# Mutations in a minibinder designed against CheW

The target was CheW from Bacillota, a coupling protein of bacterial chemotaxis. Its site comprised nonpolar strand residues, a short helix and nearby loops, bordered by charged side chains. All structures and outcomes here were computational predictions, not laboratory measurements.

Target sequence: MRGRYLTFIVDKQTFGIPIADVVQIVGVQEITEIPELPNYAKGVINLRGSIIPLIDMRIRFHKEEIPYNDRTCIIVTDIGSRSIGLIVEAVDEVTTISDEEISPPPVVSEDYTNKFLTGIGLVNEKIILLIDTRKILLSSDIEKFNEI

Starting binder (94 residues): QRRKKISILRKFFLQLQVALVKQGRESKEFDESLEKLKKRKDGSIEEIAKGIVKIFKELGLDDYVRSALEHFVNSFEDDEAKKFLLEILERLLQ

Predicted starting complex, target first:
């Protein structure tokens, strides 16, 4: 399981999360909106009795929202404190990325846009942005999610 | 239509691949079969799916596949996709 990632697409860019953090992949379903959550949180779904907050990864990455379609997926992800669902434009593949293929993330400080990256994978000339799942929720918003 | 059917099968089998990796029970044959499904453009989709299902049966995981199919199907709102997935996989799991 070490060095294995699930890759997905957001705004023409390929991202990866460790397989260890993936709980399951489900399709888009009806979302119950929760007014007090941050704008990148579309609401919740009920998954076999568990309430799973859904994060629109385009909005989280400061991209324009787009309509969901038949390729859209929800990646249920364990972020340490709970499970959340990542709404992504498409799932891509399971791939192995060795430590030798991972570079440190760029040091870009002003907007903190890279704070959620653990590294940049380069596999067969493909760039994969590796995400620290524990940093998907903004630290300032954590208490809002604890209420649900 | 055919592209949509390939897409939904890929998503389901990708979910199974993730589950196998997490259990430490991954199979090189499964990985290769999933790659073939990803690249197939002709009418061999059912034979690739049959090969994948056979791998799960040999691992003693056909009950897991049935349970995963039920949960996966219940997560979709597209009735045509549900019908397709149920039809092919129930046939192959016999």
């Amino acid at each position: 399981m070490r060095g294995r990632y699930l890759t997905f697409i957001v705004d023409k860019q390929t991202f990866g999360i460790p397989i260890a953090d993936v709980v399951q992949i489900v399709g888009v379903q009806e979302i119950t909106e929760i007014p007090e959550l941050p704008n990148y949180a579309k609401g919740v779904i009920n998954l076999r009795g568990s309430i799973i907050p859904l994060i629109d990864m385009r909005i989280r990455f400061h991209k324009e929202e787009i309509p969901y379609n038949d390729r859209t997926c929800i990646i249920v992800t364990d972020i340490g404190s709970r499970s959340i669902g990542l709404i992504v434009e498409a799932v891509d593949e399971v791939t192995t990325i060795s430590d030798e293929e991972i570079s440190p993330p760029p040091v870009v400080s002003e907007d903190y846009t890279n704070k959620f990256l653990t590294g940049i994978g380069l596999v067969n000339e493909k760039i994969i942005l590796l995400i620290d799942t524990r940093k998907i929720l903004l630290s300032s918003d954590i208490e809002k999610f604890n209420e649900i | 239509q055919r592209r949509k059917k390939i897409s939904i099968l890929r998503k389901f089998f990708l979910q199974l691949q993730v589950a196998l990796v997490k259990q430490g029970r991954e199979s090189k044959e499964f990985d290769e079969s999933l790659e073939k499904l990803k690249k197939r453009k002709d009418g061999s989709i059912e034979e690739i799916a049959k090969g994948i299902v056979k791998i799960f049966k040999e691992l003693g995981l056909d009950d897991y596949v049935r349970s995963a199919l039920e949960h996966f199907v219940n997560s979709f709102e597209d009735d045509e996709a549900k019908k397709f997935l149920l039809e092919i996989l129930e046939r192959l799991l016999q």

The binder initially met CheW mainly through helix 1, with further contacts from helices 2 and 4 and the loops. Each round mutated the best design so far and was compared with it. Residues belong to the binder unless assigned to the target.

## Round 1: Gln15 to Leu, Lys22 to Phe

The Leu15/Phe22 variant was predicted to lose much of its affinity. In helix 1, Gln15 had hydrogen-bonded to the backbone of target Ile25, and Lys22 to that of target Ala20 and Val22. Neither replacement side chain can form such bonds, a possible cause, although the variant could not be placed reliably.

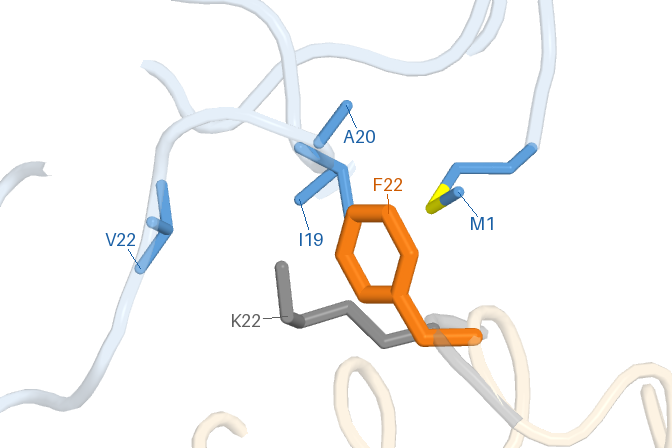
Lys22 to Phe, overlaid on the earlier pose near target Met1, Ile19, Ala20 and Val22 (old side chain gray, new orange, target blue). Throughout, dashed lines are the polar contacts of just the one model drawn; a bond that most other predictions lack is treated as absent in the text.

## Round 2: Ser7 to Asn, Val18 to Ile, Val21 to Ala

With these helix 1 mutations, the binder was predicted to bind more tightly, and all were retained. Asn7 gained a hydrogen bond to target Asp70. Ile18 kept valine's contacts with target Ile19 and Val22 and also reached Leu6 and Val94, plausibly filling that nonpolar patch better. Ala21 drew back from target Met1, Arg4 and Ile19.

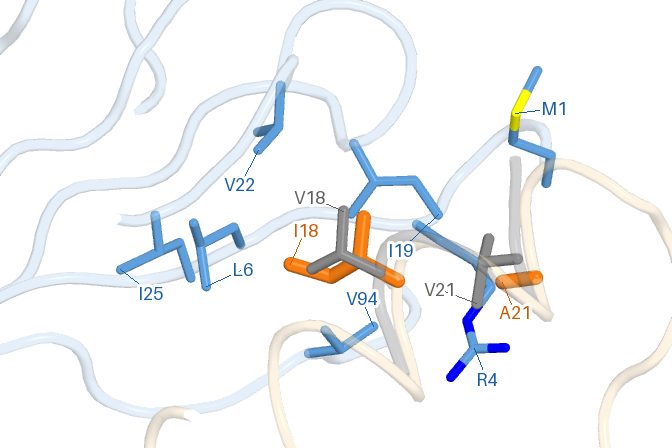
Val18 to Ile and Val21 to Ala, with target Met1, Arg4, Leu6, Ile19, Val22 and Val94.

## Round 3: Lys11 to Leu, Lys38 to Arg

With Leu11 and Arg38 present, the hold on the target was expected to tighten, and both were carried forward. Position 11 traded a hydrogen bond to the backbone of target Asp70 for nonpolar contact with target Val91. In helix 2, Arg38 preserved the salt bridges to target Asp92 and Glu93 and added packing against the latter. Either could have helped.

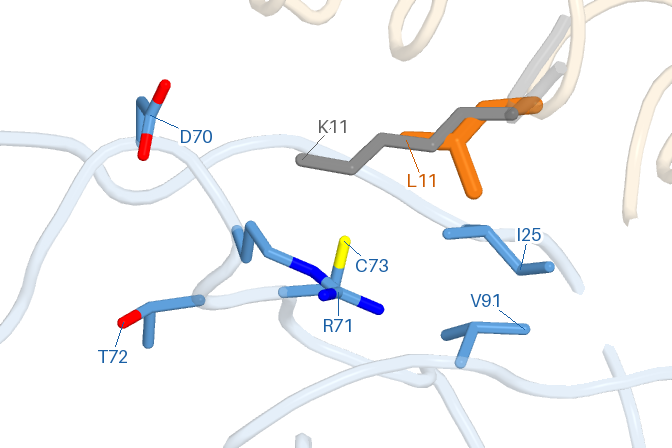
Lys11 to Leu, with target Asp70, Cys73 and Val91.

## Round 4: Asp31 to Gln, Glu77 to Met

Much weaker binding was computed for this pair. Neutral Gln31, in helix 2, lost aspartate's salt bridge to target Arg4, a plausible cost. Loop residue Met77 only grazed target Gln29, against which glutamate had rested.

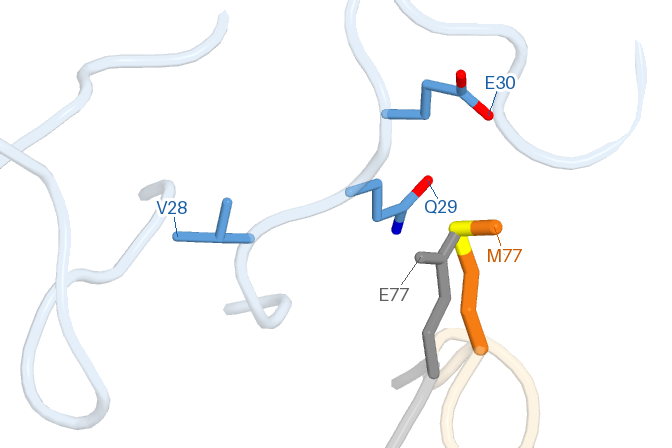
Glu77 to Met, with target Val28, Gln29 and Glu30.

## Round 5: Glu26 to Asp, His71 to Trp

The Asp26/Trp71 variant kept about the same predicted affinity and was not adopted. The shorter acid at loop position 26 still paired with target Arg4. In helix 4, Trp71 engaged target Gln24 and Arg48 more than histidine had, without evident benefit.

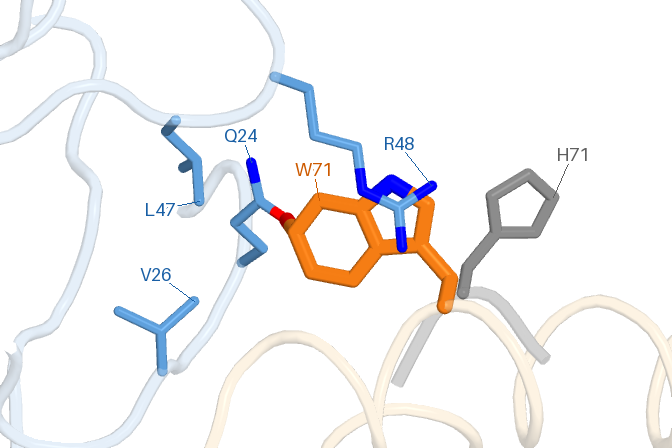
His71 to Trp, with target Gln24 and Arg48.

## Round 6: Glu26 to Asp, Asp31 to Lys, Glu77 to Asp

This combination was predicted to bind more loosely. Asp26 again retained its salt bridge, but Lys31 could not pair with the positively charged target Arg4, and Asp77 lost touch with target Gln29. Since Asp26 had appeared tolerable, the other mutations were likelier causes.

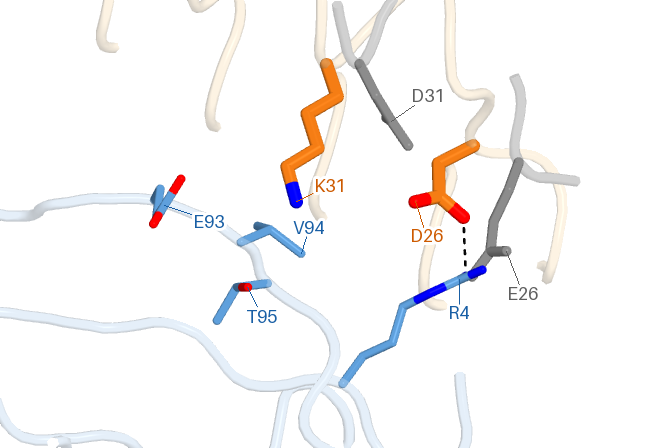
Glu26 to Asp and Asp31 to Lys, with target Arg4, Glu93, Val94 and Thr95.

## Round 7: Lys4 to Glu, Arg38 to Tyr, Phe72 to Gln

Given these mutations, the hold was expected to loosen sharply. Glu4 lost lysine's contact with target Asp70, perhaps through charge repulsion, and uncharged Tyr38 gave up the salt bridges to target Asp92 and Glu93. Gln72, in helix 4, lost a faint contact with target Ile25.

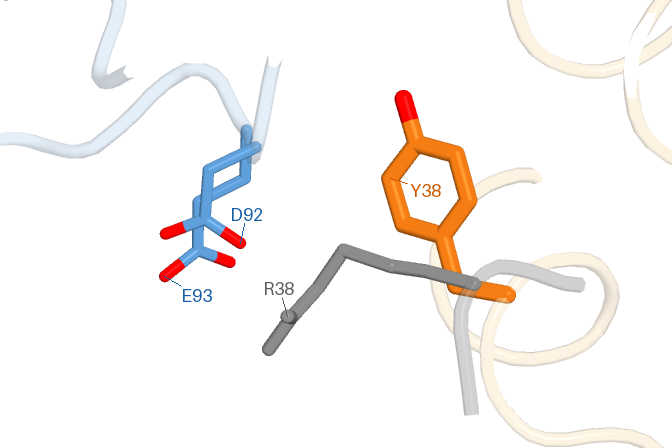
Arg38 to Tyr, with target Asp92 and Glu93.

## Round 8: Glu35 to Arg, Ser75 to Met

Weaker binding was computed for Arg35 with Met75. Arg35 removed a like-charge approach between helix 2 and target Glu93 but formed no lasting contact. Met75, in helix 4, kept serine's contacts with target Val26 and Gly27 but lost the hydrogen bond to Gln29. Neighbouring Phe76 also left target Val26, suggesting that methionine's bulk disturbed this edge.

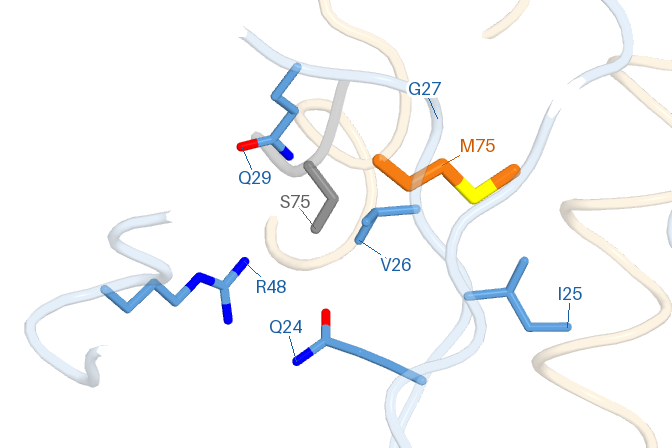
Ser75 to Met, with target Val26, Gly27 and Gln29.

## Round 9: Ile8 to Leu, Glu77 to Gln

The Leu8/Gln77 variant gained predicted affinity and became the best design so far. The contacts did not explain this: position 8, in helix 1, made no persistent target contact before or after, and Gln77 merely brushed target Val28 and Gln29. Removing a negative charge near target Glu30 may have helped.

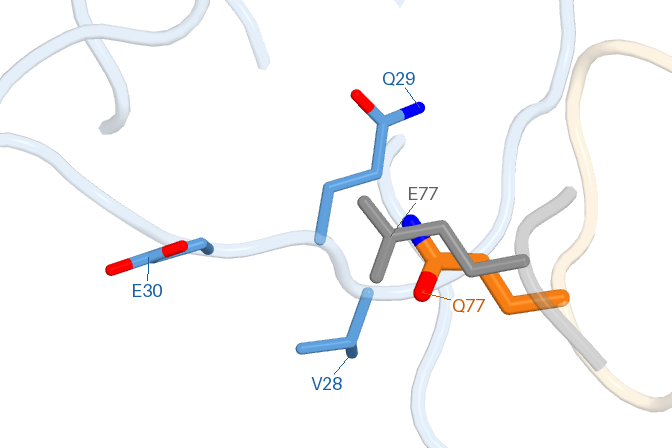
Glu77 to Gln, with target Val28, Gln29 and Glu30.

## Round 10: Leu11 to Pro, Gln15 to Ala, Ala21 to Phe

This binder was modelled as binding more loosely. Pro11 still touched target Val91, and Phe21 gained contact with target Arg4, Ile19 and Val94. However, Ala15 lost the hydrogen bond to the backbone of target Ile25, and Leu14 left target Leu6 and Val94. Proline may also have distorted helix 1.

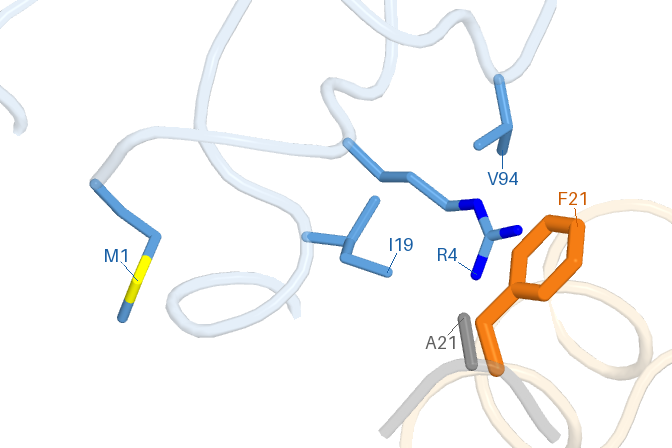
Ala21 to Phe, with target Met1, Arg4, Ile19 and Val94.

## Round 11: Arg3 to Glu, Leu11 to Lys, Ser27 to Thr

With these mutations, the predicted hold loosened greatly. Lys11 exchanged contact with target Val91 for hydrogen bonds to the backbone of target Asp70 and Thr72, apparently a poor trade. Glu3, in helix 1, removed a like-charge approach to target Arg71, while loop position 27 stayed off the interface.

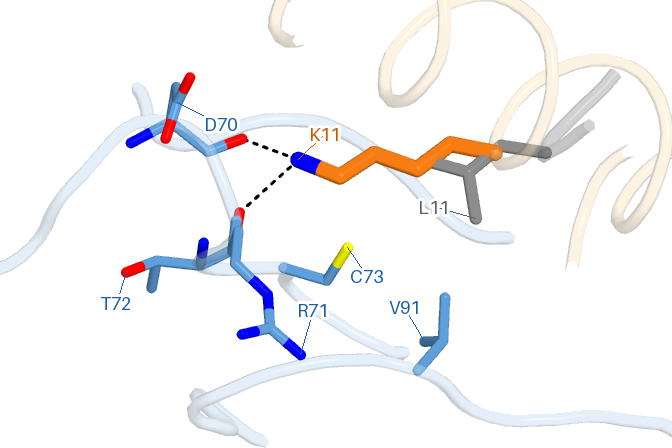
Leu11 to Lys, with target Asp70, Arg71, Thr72, Cys73 and Val91.

## Round 12: Leu11 to Lys, Leu14 to Ile, Tyr64 to Phe

Far weaker binding was computed for this set. Lys11 again left target Val91. Leu14 had nestled against target Leu6, Glu93 and Val94, whereas isoleucine, which branches nearer the backbone, only skimmed that surface. Position 64, in helix 4, remained out of contact.

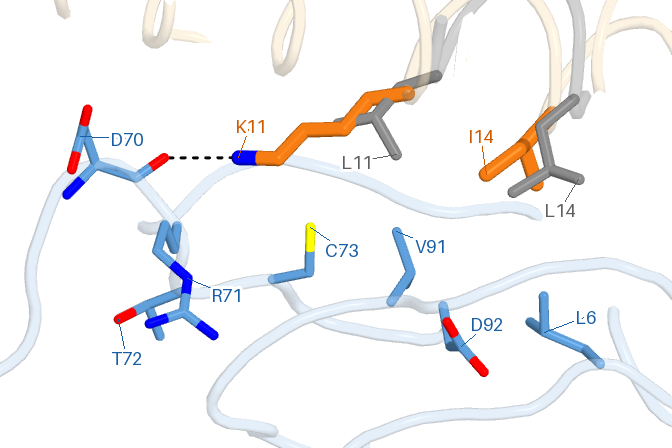
Leu14 to Ile and Leu11 to Lys, with target Leu6, Asp70, Cys73 and Val91.

## Round 13: Leu11 to Lys, Ser67 to Asp

The Lys11/Asp67 variant suffered a large predicted loss of affinity. Position 67, in helix 4, did not engage the target with either side chain, while Lys11 again favored the target backbone over Val91. Every return to lysine also cost the hydrogen bond between Ser75 and target Gly27. The recurrence implicated Lys11, though it was never tested alone.

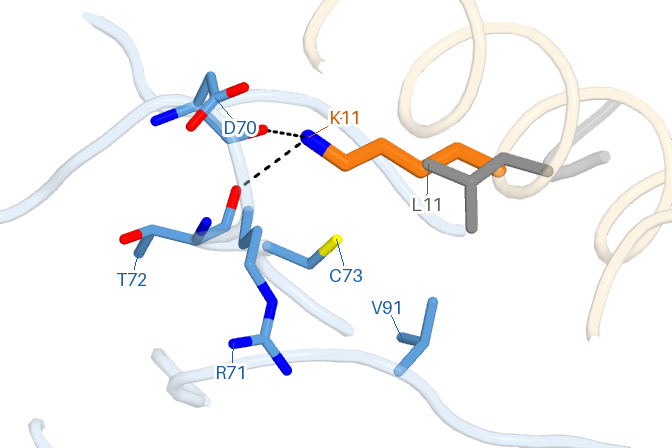
Leu11 to Lys, with target Asp70, Thr72, Cys73 and Val91.

## Round 14: Leu14 to Ile, Ser67 to Asp

This pair was predicted to bind more loosely. Asp67 stayed clear of the target, and Ile14 again made only glancing contact with target Leu6, Glu93 and Val94. Shape, as well as hydrophobicity, therefore seemed to matter at position 14.

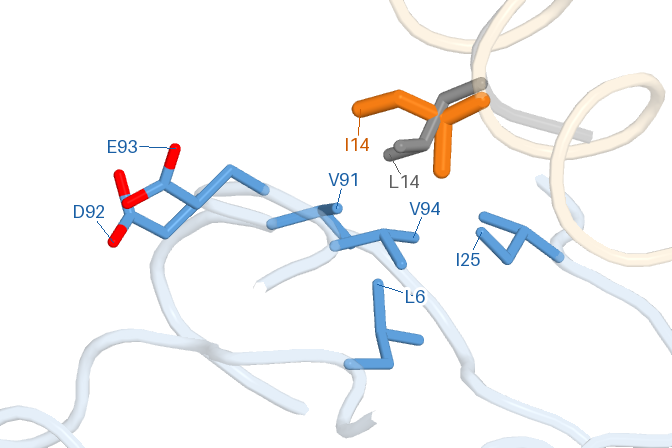
Leu14 to Ile, with target Leu6, Glu93 and Val94.

## Round 15: Arg10 to Val, Phe76 to Gln

With Val10 and Gln76 present, the hold was expected to loosen considerably. Val10, in helix 1, could not replace arginine's hydrogen bonds to the backbone of target Val91 and Asp92. Polar Gln76 abandoned the surface of target Val26 and Gly27 that the aromatic ring had covered. Either loss could have contributed.

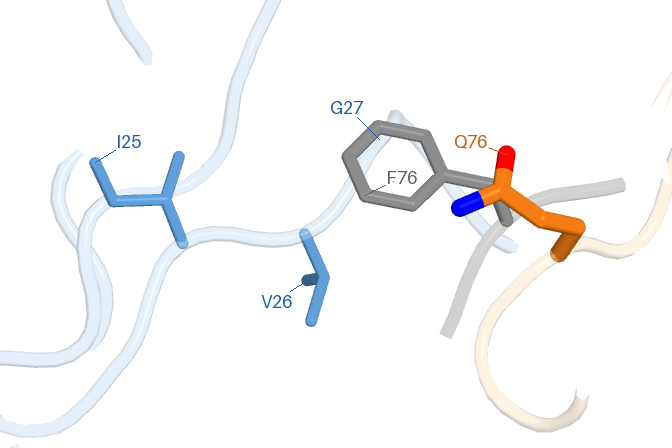
Phe76 to Gln, with target Ile25, Val26 and Gly27.

## Round 16: Glu26 to Arg, Phe76 to Ile

Much weaker binding was computed for Arg26 with Ile76. The charge reversal removed a salt bridge to target Arg4. Ile76, though nonpolar, lost contact with target Val26 and Gly27, perhaps lacking the ring's reach.

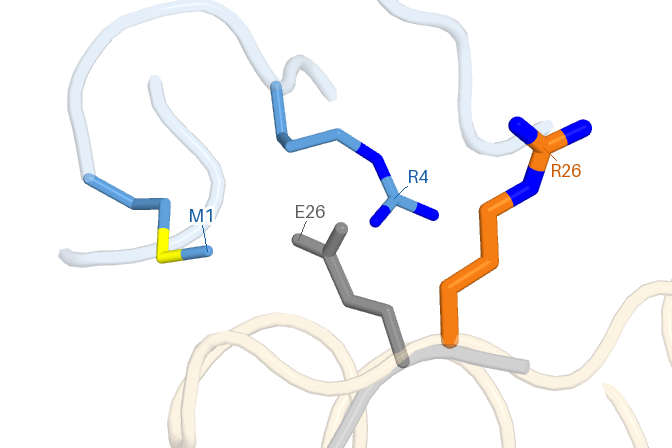
Glu26 to Arg, with target Met1 and Arg4.

## Round 17: Leu14 to Asp, Glu26 to Phe

The Asp14/Phe26 variant lost much of its predicted affinity. Asp14 touched target Val91 instead of Leu6, Glu93 and Val94, placing an acid on a surface that was largely nonpolar or acidic. Phe26 could not form the salt bridge to target Arg4, and Arg10 lost its hydrogen bonds to the target backbone.

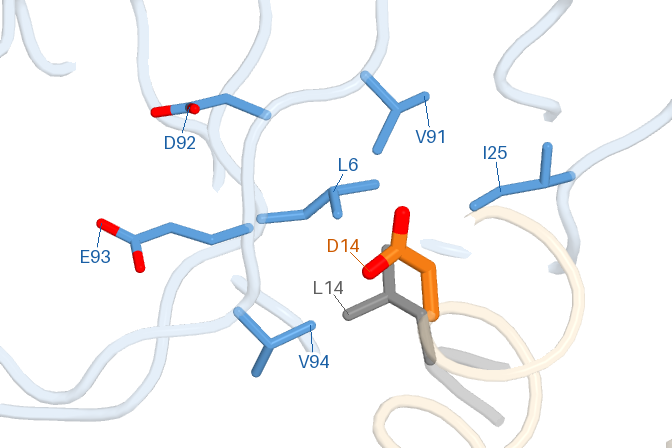
Leu14 to Asp, with target Leu6, Val91, Glu93 and Val94.

## Round 18: Leu14 to Val, Phe76 to Leu

This combination was predicted to bind more loosely. Val14 made only light contact with target Leu6, Ile25 and Val94, and Leu76 scarcely reached target Gly27. Both smaller side chains probably left their patches underfilled.

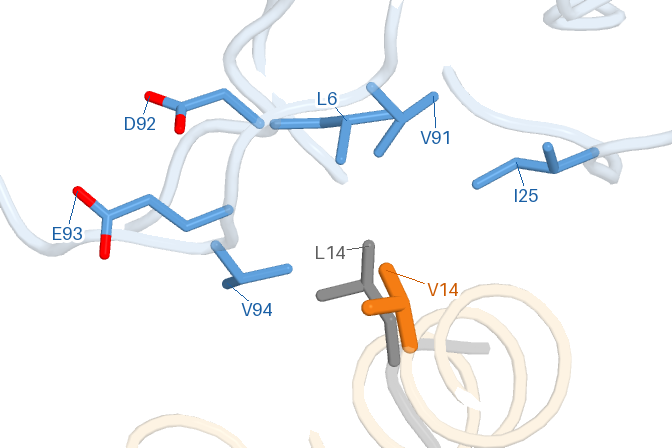
Leu14 to Val, with target Leu6, Ile25 and Val94.

## Final design

The round 9 design was the best overall, with a confidently modelled interface and far stronger predicted binding than the start. It carried Asn7, Leu8, Leu11, Ile18, Ala21, Arg38 and Gln77.

Final binder: QRRKKINLLRLFFLQLQIALAKQGRESKEFDESLEKLRKRKDGSIEEIAKGIVKIFKELGLDDYVRSALEHFVNSFQDDEAKKFLLEILERLLQ

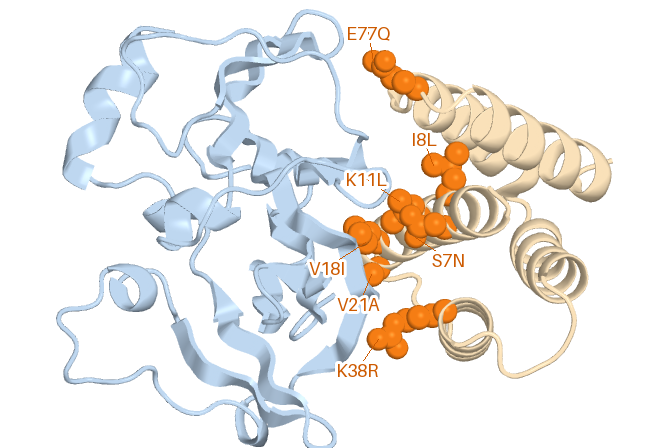
The final complex, with the target pale blue, the binder pale orange and side chains differing from the start as orange spheres.

## What the predictions favor

Because mutations came in groups, preferences at single positions remained inferences. The predictions favored a well-fitted nonpolar face on helix 1: Leu11 against target Val91, Leu14 against target Leu6 and Val94, and Ile18 over target Leu6, Ile19, Val22 and Val94. Around it, they favored the hydrogen-bond donors Arg10, Gln15 and Lys22 facing the target backbone.

At the borders, they favored acids at positions 26 and 31 for target Arg4, and Arg38 for target Asp92 and Glu93. Target Val26 and Gly27 seemed best suited by a small Ser75 and an aromatic Phe76.

They argued against lysine or proline at position 11, beta-branched or acidic residues at 14, aliphatic or polar replacements at 76, and the removal of salt bridges or hydrogen bonds to the target backbone.